The surface this nanobody covers is mostly helical, a patch of hydrophobic side chains bordered by charged and polar ones. It belongs to a putative regulator protein, possibly as one domain of it. All structures and binding effects described here come from computer prediction, not from experiments at the bench.

Target sequence: MYQSELLDAYKKAKNYVQDKQIAHDLNVNASRISEMRKGRRYISDSEAVFLAENSGIDPEIALLGCHADRNENPHIKGMWENIAKKV

Starting nanobody: DVQLVESGGGSVQAGGSLRLSCAASGKTFDILIMGWFRQAPGKEREGVAAGITRGDSTYYADSVKGRFTVSLDNAENTVYLQMNSLKPEDTALYYCAALKRRRSGGRLVGFYNYWGQGTQVTVSS

This is the structural model for those sequences.
């Protein structure tokens, strides 16, 4: 899922070691980050913009990736994922 | 605030061609992506082809590469799908879709997703 990659990029940009440090910055429970990585919860648009801006990632790319993640249909998800890579 | 109207669907024999059009109207300024999806009876909707409005980047599903061409006319806010070498498995309801930027105070905060009503393409053997 794209959202796990976005969390990894943020963690790297902040030189964080633990996901709970991301949870602190988003003002969410640490279990919510674990659920996002497992695809059990989606990153919100506001969270995606925050993570992207603090990771040197274009918010447009991050929002497209997270939009793709929300599609349960793999053929719709695949379309959005692929076009996002071409931005 | 955006309406999508598809046209150009119809019936054709295998090996034939059709050209689909989708015109966007309303508040179309900030549309980023326009594209085509399809749904055959008893199947899930799938992405077919898409293009970025202010660039040359396109996407094609593997099943249509080399046969279908997507193009955009940014001045008319219209996306086209040229379908060549049509096969019976291309039979589906074809939907236009658009992804428009959502802004607040000039800042990108998300996207709106718009869908047309669909146009039927039927390919007989």
């Amino acid at each position: 899922m794209y959202q796990s990659e976005l969390l990894d990029a943020y963690k790297k940009a902040k030189n964080y070691v633990q996901d709970k440090q991301i949870a602190h910055d988003l003002n969410v429970n640490a279990s919510r980050i674990s659920e996002m990585r497992k695809g059990r919860r989606y990153i919100s648009d506001s969270e995606a913009v925050f993570l992207a801006e603090n990771s040197g990632i274009d918010p447009e790319i991050a929002l497209l990736g997270c939009h793709a993640d929300r599609n349960e249909n793999p053929h719709i998800k695949g379309m959005w994922e692929n076009i996002a890579k071409k931005v | 605030d955006v309406q999508l109207v598809e046209s150009g669907g119809g019936s054709v024999q295998a090996g034939g061609s059709l050209r689909l059009s989708c015109a966007a109207s309303g508040k179309t300024f900030d549309i980023l992506i326009m594209g085509w999806f399809r749904q055959a009876p008893g199947k899930e909707r799938e992405g077919v082809a898409a293009g970025i409005t202010r660039g040359d980047s396109t996407y094609y599903a593997d099943s249509v590469k080399g046969r279908f061409t997507v193009s955009l006319d940014n001045a008319e806010n219209t996306v086209y799908l040229q379908m060549n070498s049509l096969k019976p498995e291309d039979t589906a309801l074809y939907y236009c879709a658009a992804l428009k930027r959502r802004r607040s105070g000039g800042r990108l905060v998300g996207f709106y997703n718009y869908w047309g009503q669909g146009t039927q393409v039927t390919v007989s053997s």

Residues are numbered sequentially along each chain, not by an antibody scheme. The nanobody meets the target with its framework and all three binding loops, CDR1 to CDR3. Every substitution is in the nanobody, and each design is built on and compared with the baseline, the best design so far.

What happens with A50G+R101Q, in CDR2 and CDR3? The pair is predicted to diminish binding sharply. In the baseline, A50 rests against target M79 and R101 forms a salt bridge with target E60. The substitutions remove a methyl group and a positive charge, and the variant cannot be placed reliably on the target. Either loss could be responsible.

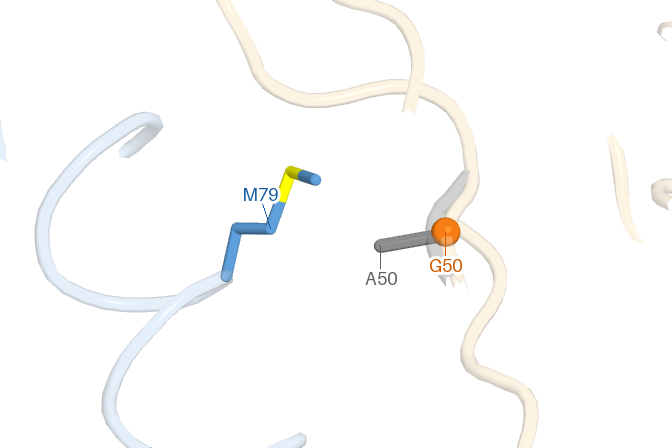
A50G overlaid on the baseline pose near target M79, with the old side chain in gray, the new residue in orange and the target in blue. Dashes in these pictures mark polar contacts in a single prediction; a bond that most other predictions lack is treated as absent in the text.

How does F111I in CDR3 fare? The modelled interaction gets weaker. The nanobody's F111 lies against target L63 and L64, and isoleucine keeps its hydrophobic character in a smaller, branched shape. The resulting pose is too uncertain to explain the decline, and the baseline keeps F111.

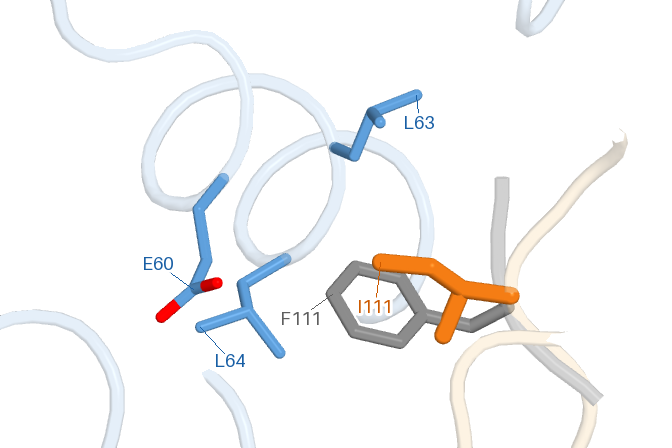
F111I overlaid on the baseline pose, with target E60, L63 and L64.

What does R102K in CDR3 do? This design is predicted to bind more weakly. R102 makes a salt bridge with target D45, and lysine retains the charge with a different reach and hydrogen-bonding geometry. No dependable pose emerges, so the decline cannot be pinned on that bridge.

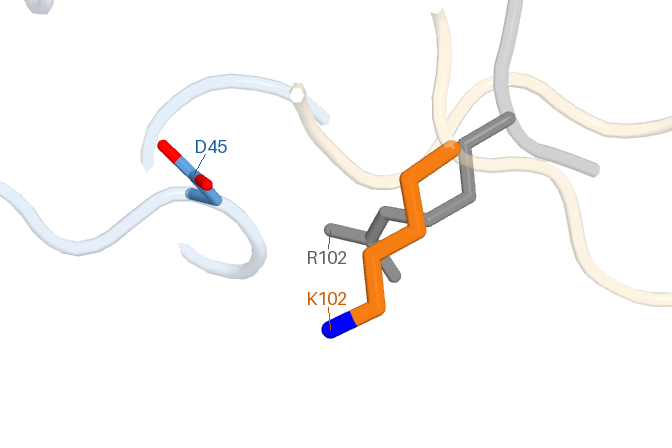
R102K beside target D45.

What follows from L99I, near the start of CDR3? The modelled interaction becomes much weaker. L99 sits against target H67 and W80. Isoleucine is the same size but branches closer to the backbone, so shape may matter here, although the new placement is too uncertain to confirm it.

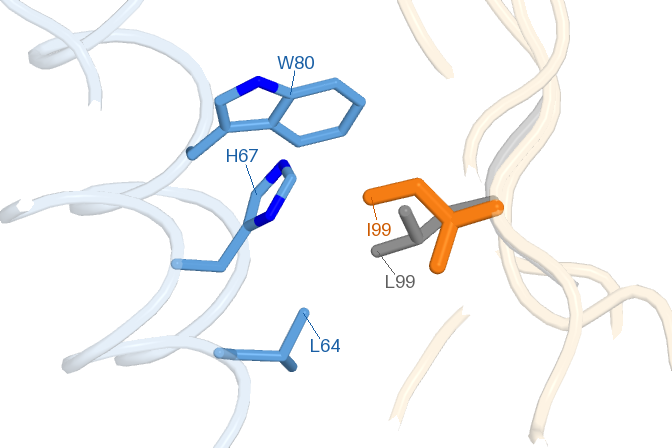
L99I with target L64, H67 and W80.

And L99Y at the same position? It is predicted to diminish binding greatly. Tyrosine brings a bulky ring and a hydroxyl to the spot where leucine meets target H67 and W80. Again no reliable pose is found, so a poor fit is only an inference. Leucine stays.

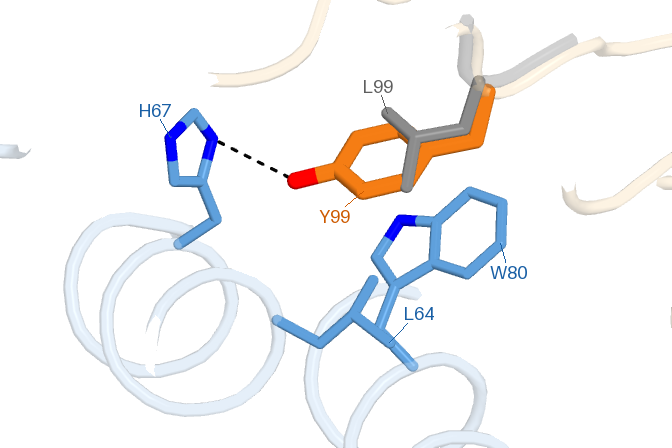
L99Y with target L64, H67 and W80.

What comes of S57D+Y59V in CDR2? The design is predicted to bind far more tightly and becomes the baseline. D57 touches target K86 as serine did, now with a complementary charge, though no salt bridge appears. Y59 lay against target M79, N82 and I83, while the smaller V59 leaves M79, keeps the other two and reaches K86.

Elsewhere, nanobody G47 gains a backbone hydrogen bond with target H75 and nanobody A97 meets target W80, while the backbone bond from nanobody T58 to K86 disappears. The nanobody may be settling differently along this face, but neither substitution can be credited alone.

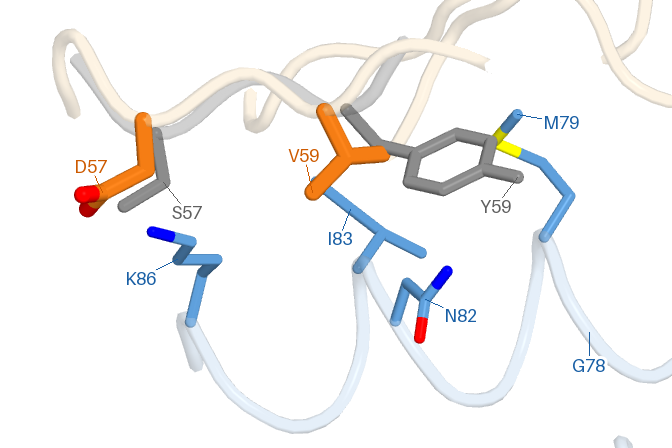
S57D+Y59V with target M79, N82, I83 and K86.

What is the effect of R54D+L99F, in CDR2 and CDR3? The modelled interaction weakens markedly. R54 had no steady contact, whereas D54 puts a negative charge near target E60. F99 keeps leucine's contacts with target H67 and W80 and adds L64. Nanobody V59 gains target M79, but I52, A97 and N113 lose their contacts with target I83, W80 and H67, respectively. Charge repulsion and crowding by the ring are both plausible causes.

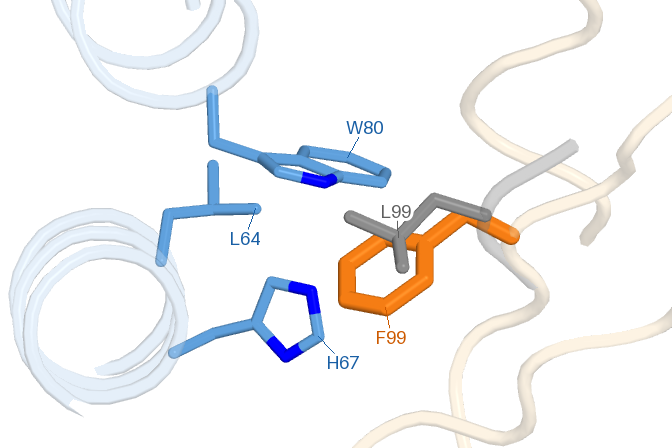
L99F, from R54D+L99F, with target L64, H67 and W80.

How does F111I fare on the current baseline? It is predicted to boost binding and is carried forward. Where phenylalanine touched target L63 and L64, I111 touches L63 and makes a backbone hydrogen bond to target D45. Nanobody I33 picks up target L64, L108 reaches target P59, and N113 gains a hydrogen bond to target H67.

The smaller side chain may let its neighbours move closer. Since the same substitution was unfavourable before S57D+Y59V, its predicted value depends on the rest of the nanobody.

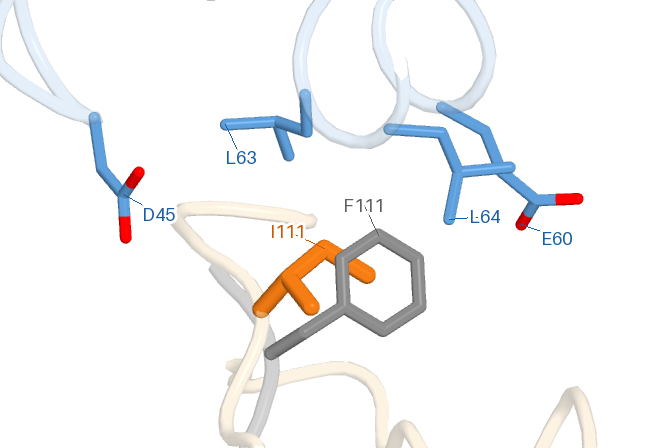
F111I with target D45, E60, L63 and L64.

What about Y112D, next door in CDR3? The modelled interaction gets stronger, making this the new baseline. Neither tyrosine nor aspartate holds a steady contact with the target. Nanobody I33 gains contact with target W80, while I111 loses its backbone bond to target D45. An indirect effect on the loop is possible, but the contacts do not explain the gain.

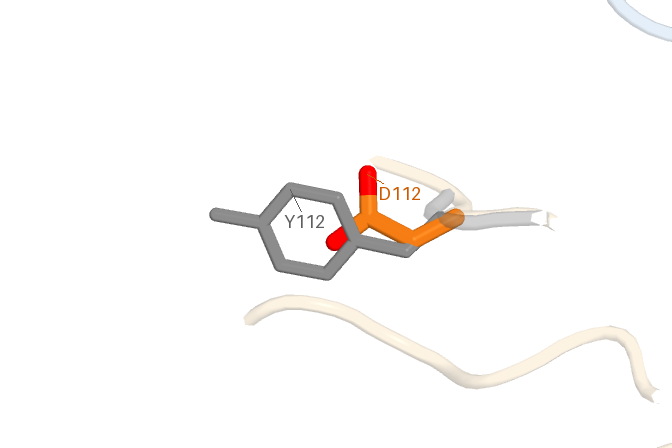
Y112D, with no target residue close enough to be drawn.

What results from I33L+R101K, in CDR1 and CDR3? The design is predicted to bind much more weakly. L33 touches target L64, W80 and I83 just as isoleucine did, and K101 lies against target E60 and preserves the salt bridge. Only the contact between nanobody A50 and target M79 is lost, which hardly accounts for so large a drop. Two conservative substitutions can evidently be costly together, though their shares are unknown.

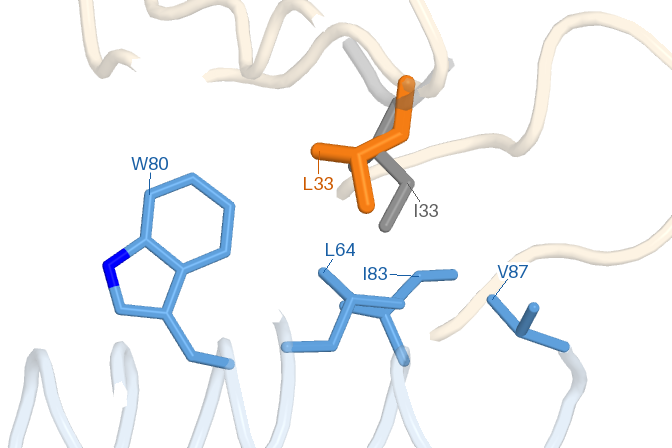
I33L, from I33L+R101K, with target L64, W80, I83 and V87.

What does G110L in CDR3 bring? Predicted binding falls steeply. G110 only grazes target D45 and L63, and the leucine variant has no trustworthy pose. There may be little room for a large side chain here, or the loop may need a backbone shape that leucine disfavours.

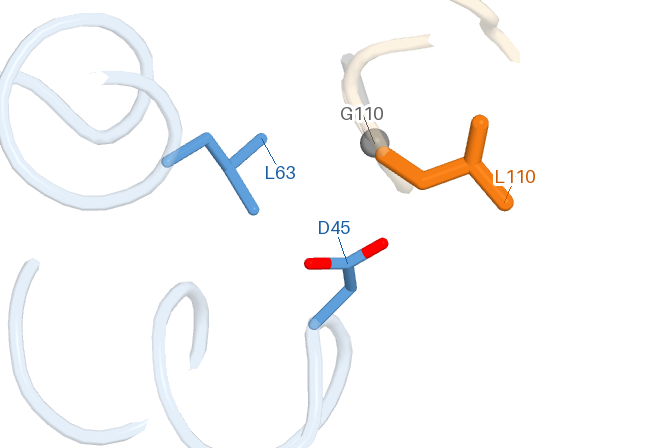
G110L with target D45 and L63.

How does L32A in CDR1 compare? The modelled interaction is essentially unchanged. L32 rests against target E60 and L64, while alanine only brushes E60. Leucine's contacts therefore seem to add little, but with nothing gained the baseline keeps it.

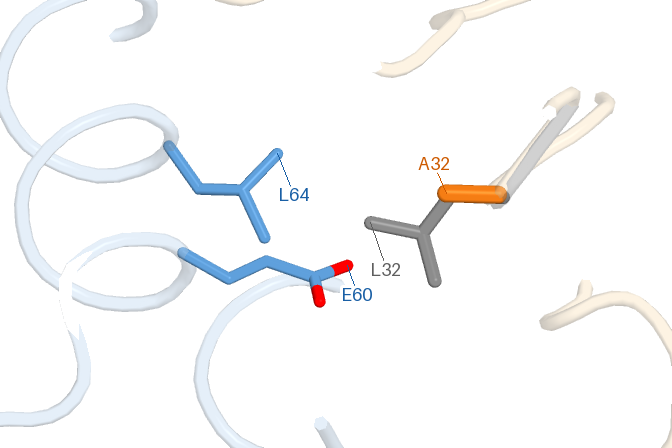
L32A with target E60 and L64.

What happens with R102N in CDR3? The design is predicted to bind about as tightly as the baseline, which stays in place. Neutral asparagine gives up the salt bridge to target D45 and finds no steady partner. The bridge thus appears dispensable in this background, and the earlier result with lysine need not reflect its loss.

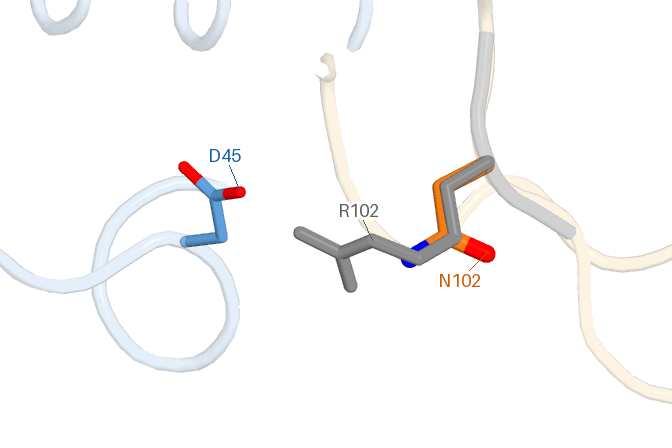
R102N near target D45.

What do L32H+G110T, in CDR1 and CDR3, do together? They are predicted to diminish binding severely, and the complex cannot be modelled with confidence. Histidine puts a polar ring where leucine met target E60 and L64, and threonine adds a branched side chain where glycine skimmed target D45 and L63. Crowding at position 110 would fit the G110L result, but histidine may contribute too.

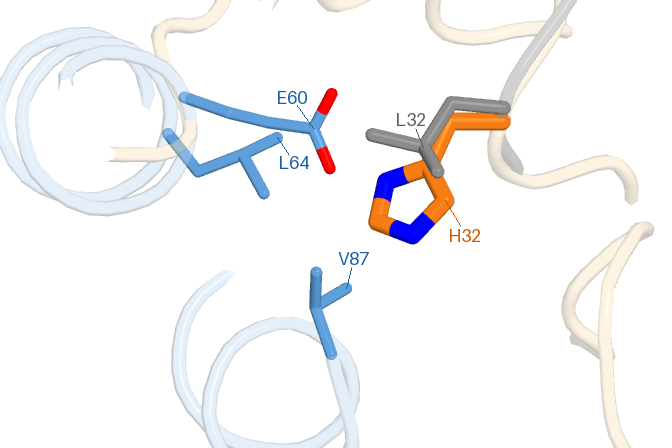
L32H, from L32H+G110T, overlaid on the baseline pose with target E60, L64 and V87.

Where does G51S in CDR2 lead? Predicted binding stays about level. Glycine and serine both make only glancing contact with target I83. The small polar side chain seems to be accommodated without adding anything, and it is not adopted.

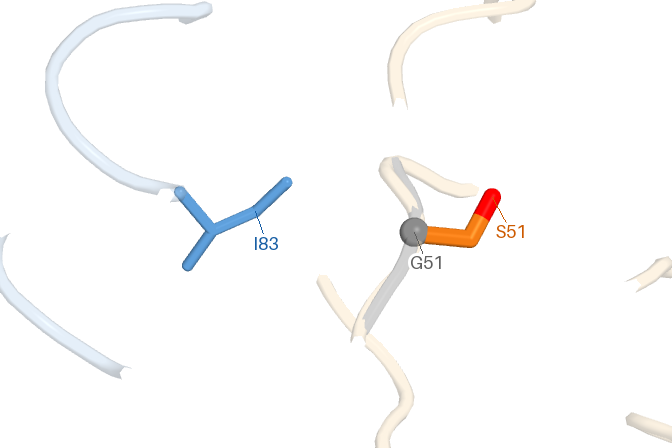
G51S near target I83.

What is the outcome of G110K in CDR3? The modelled interaction gets weaker. Unlike glycine, K110 presses against target D45 and forms a salt bridge with it. However, nanobody R102 loses its own bridge to D45, and I33 loses target L64. The new bridge merely replaces an old one, and fitting in the long side chain may strain the loop.

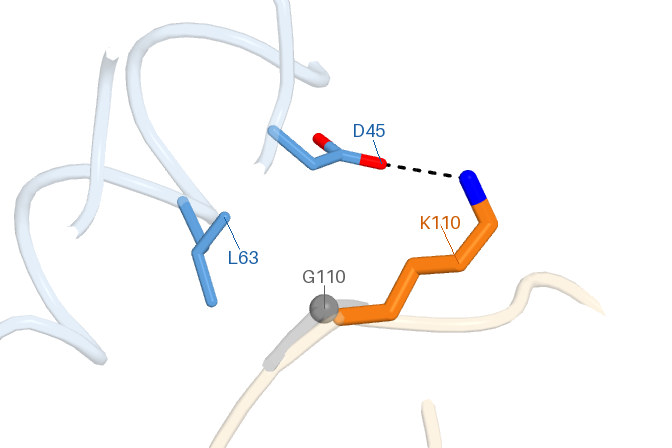
G110K with target D45 and L63.

How does L99W in CDR3 turn out? It is predicted to bind far more weakly. Tryptophan keeps leucine's contact with target W80 but loses H67. Nanobody I111 now touches H67 and regains its backbone bond to target D45, and T58 regains its bond to target K86. Meanwhile, nanobody I33, F37 and E44 lose target L64, W80 and N73, respectively. Such scattered changes suggest that the large ring shifts the whole interface, consistent with a site that suits leucine's shape.

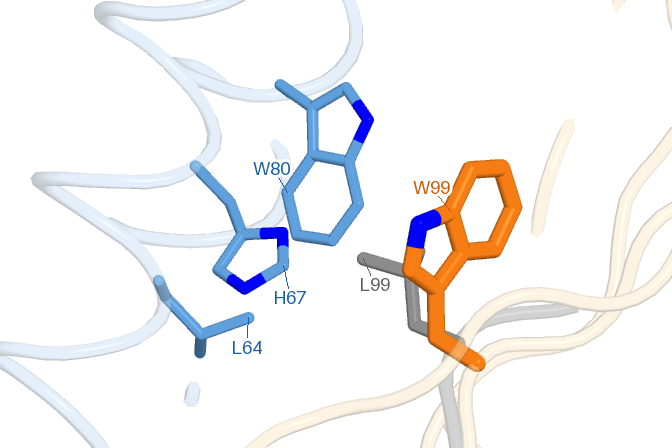
L99W with target L64, H67 and W80.

What does L108V in CDR3 change? The modelled interaction holds roughly steady. L108 lies against target P59, E60 and L63, whereas the shorter valine only skims V49, P59 and L63. Close packing here seems to matter little, and the baseline retains leucine.

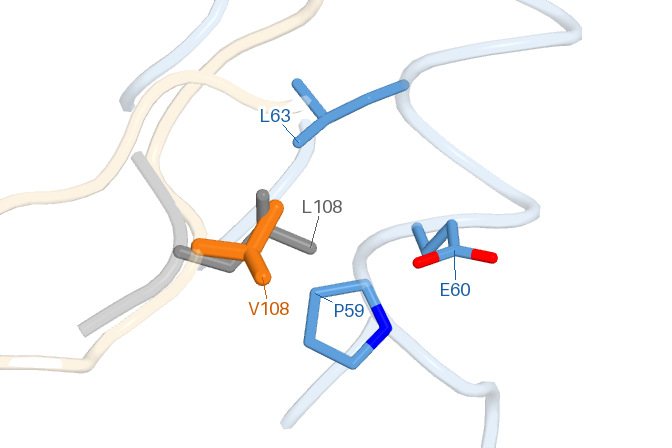
L108V with target P59, E60 and L63.

And G110S in CDR3? It is predicted to leave binding about the same, so it is not kept. Serine turns glycine's faint contact with target D45 into a hydrogen bond, while nanobody R102 loses its bridge to D45 and I33 loses target L64. Lysine caused the same losses with a poorer outcome, which suggests that serine's small size is what makes it tolerable.

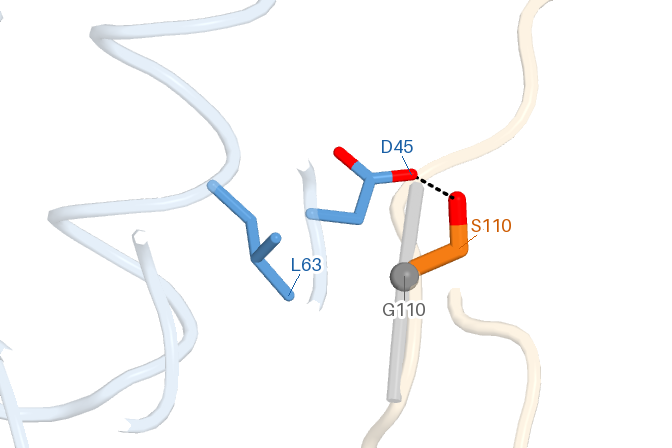
G110S with target D45 and L63.

The best design overall is S57D+Y59V+F111I+Y112D. It is predicted to bind far more tightly than the starting nanobody, and its interface is modelled with confidence.

Final nanobody: DVQLVESGGGSVQAGGSLRLSCAASGKTFDILIMGWFRQAPGKEREGVAAGITRGDDTVYADSVKGRFTVSLDNAENTVYLQMNSLKPEDTALYYCAALKRRRSGGRLVGIDNYWGQGTQVTVSS

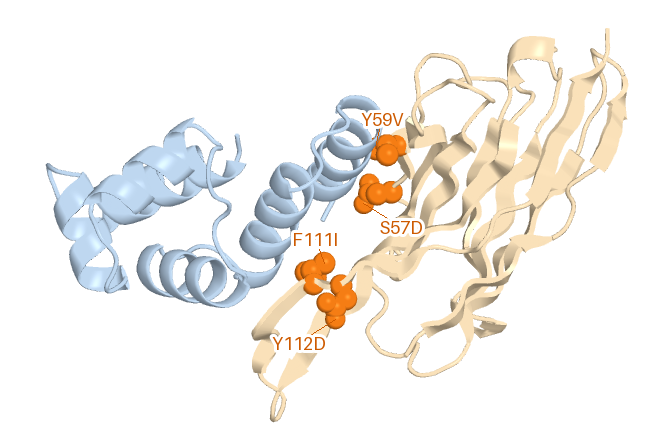
The whole final complex, with the target in pale blue, the nanobody in pale orange and the side chains that differ from the start as orange spheres.

For this target, the predictions favor hydrophobic side chains of well-matched shape over L63, L64, I76, M79, W80 and I83. The nanobody supplies these chiefly through I33, F37, A50, I52, V59, L99 and I111. Position 99, against target H67 and W80, prefers leucine to every alternative tried. Around this core, framework backbone bonds to target N73 and H75, and a hydrogen bond from nanobody N113 to target H67, add polar support.

Beside target N82, I83 and K86, the predictions favor the nanobody's D57 and V59 as a pair. With those present they favor isoleucine at 111, and then aspartate at 112 despite its lack of a steady contact. Arginines 101, 102 and 107 pair with target E60, D45 and E53. R101 is prudent to keep, although it was only changed alongside other residues, and R107 was never varied. Positions 32, 51, 102 and 108 each tolerate an alternative with little predicted effect.

The changes to avoid, on these predictions, are isoleucine or aromatic rings at 99, anything larger than serine at 110, lysine at 102 and, more tentatively, a negative charge near target E60. An extra contact or salt bridge is not enough on its own, because the modelled interaction depends on how the whole nanobody settles around it.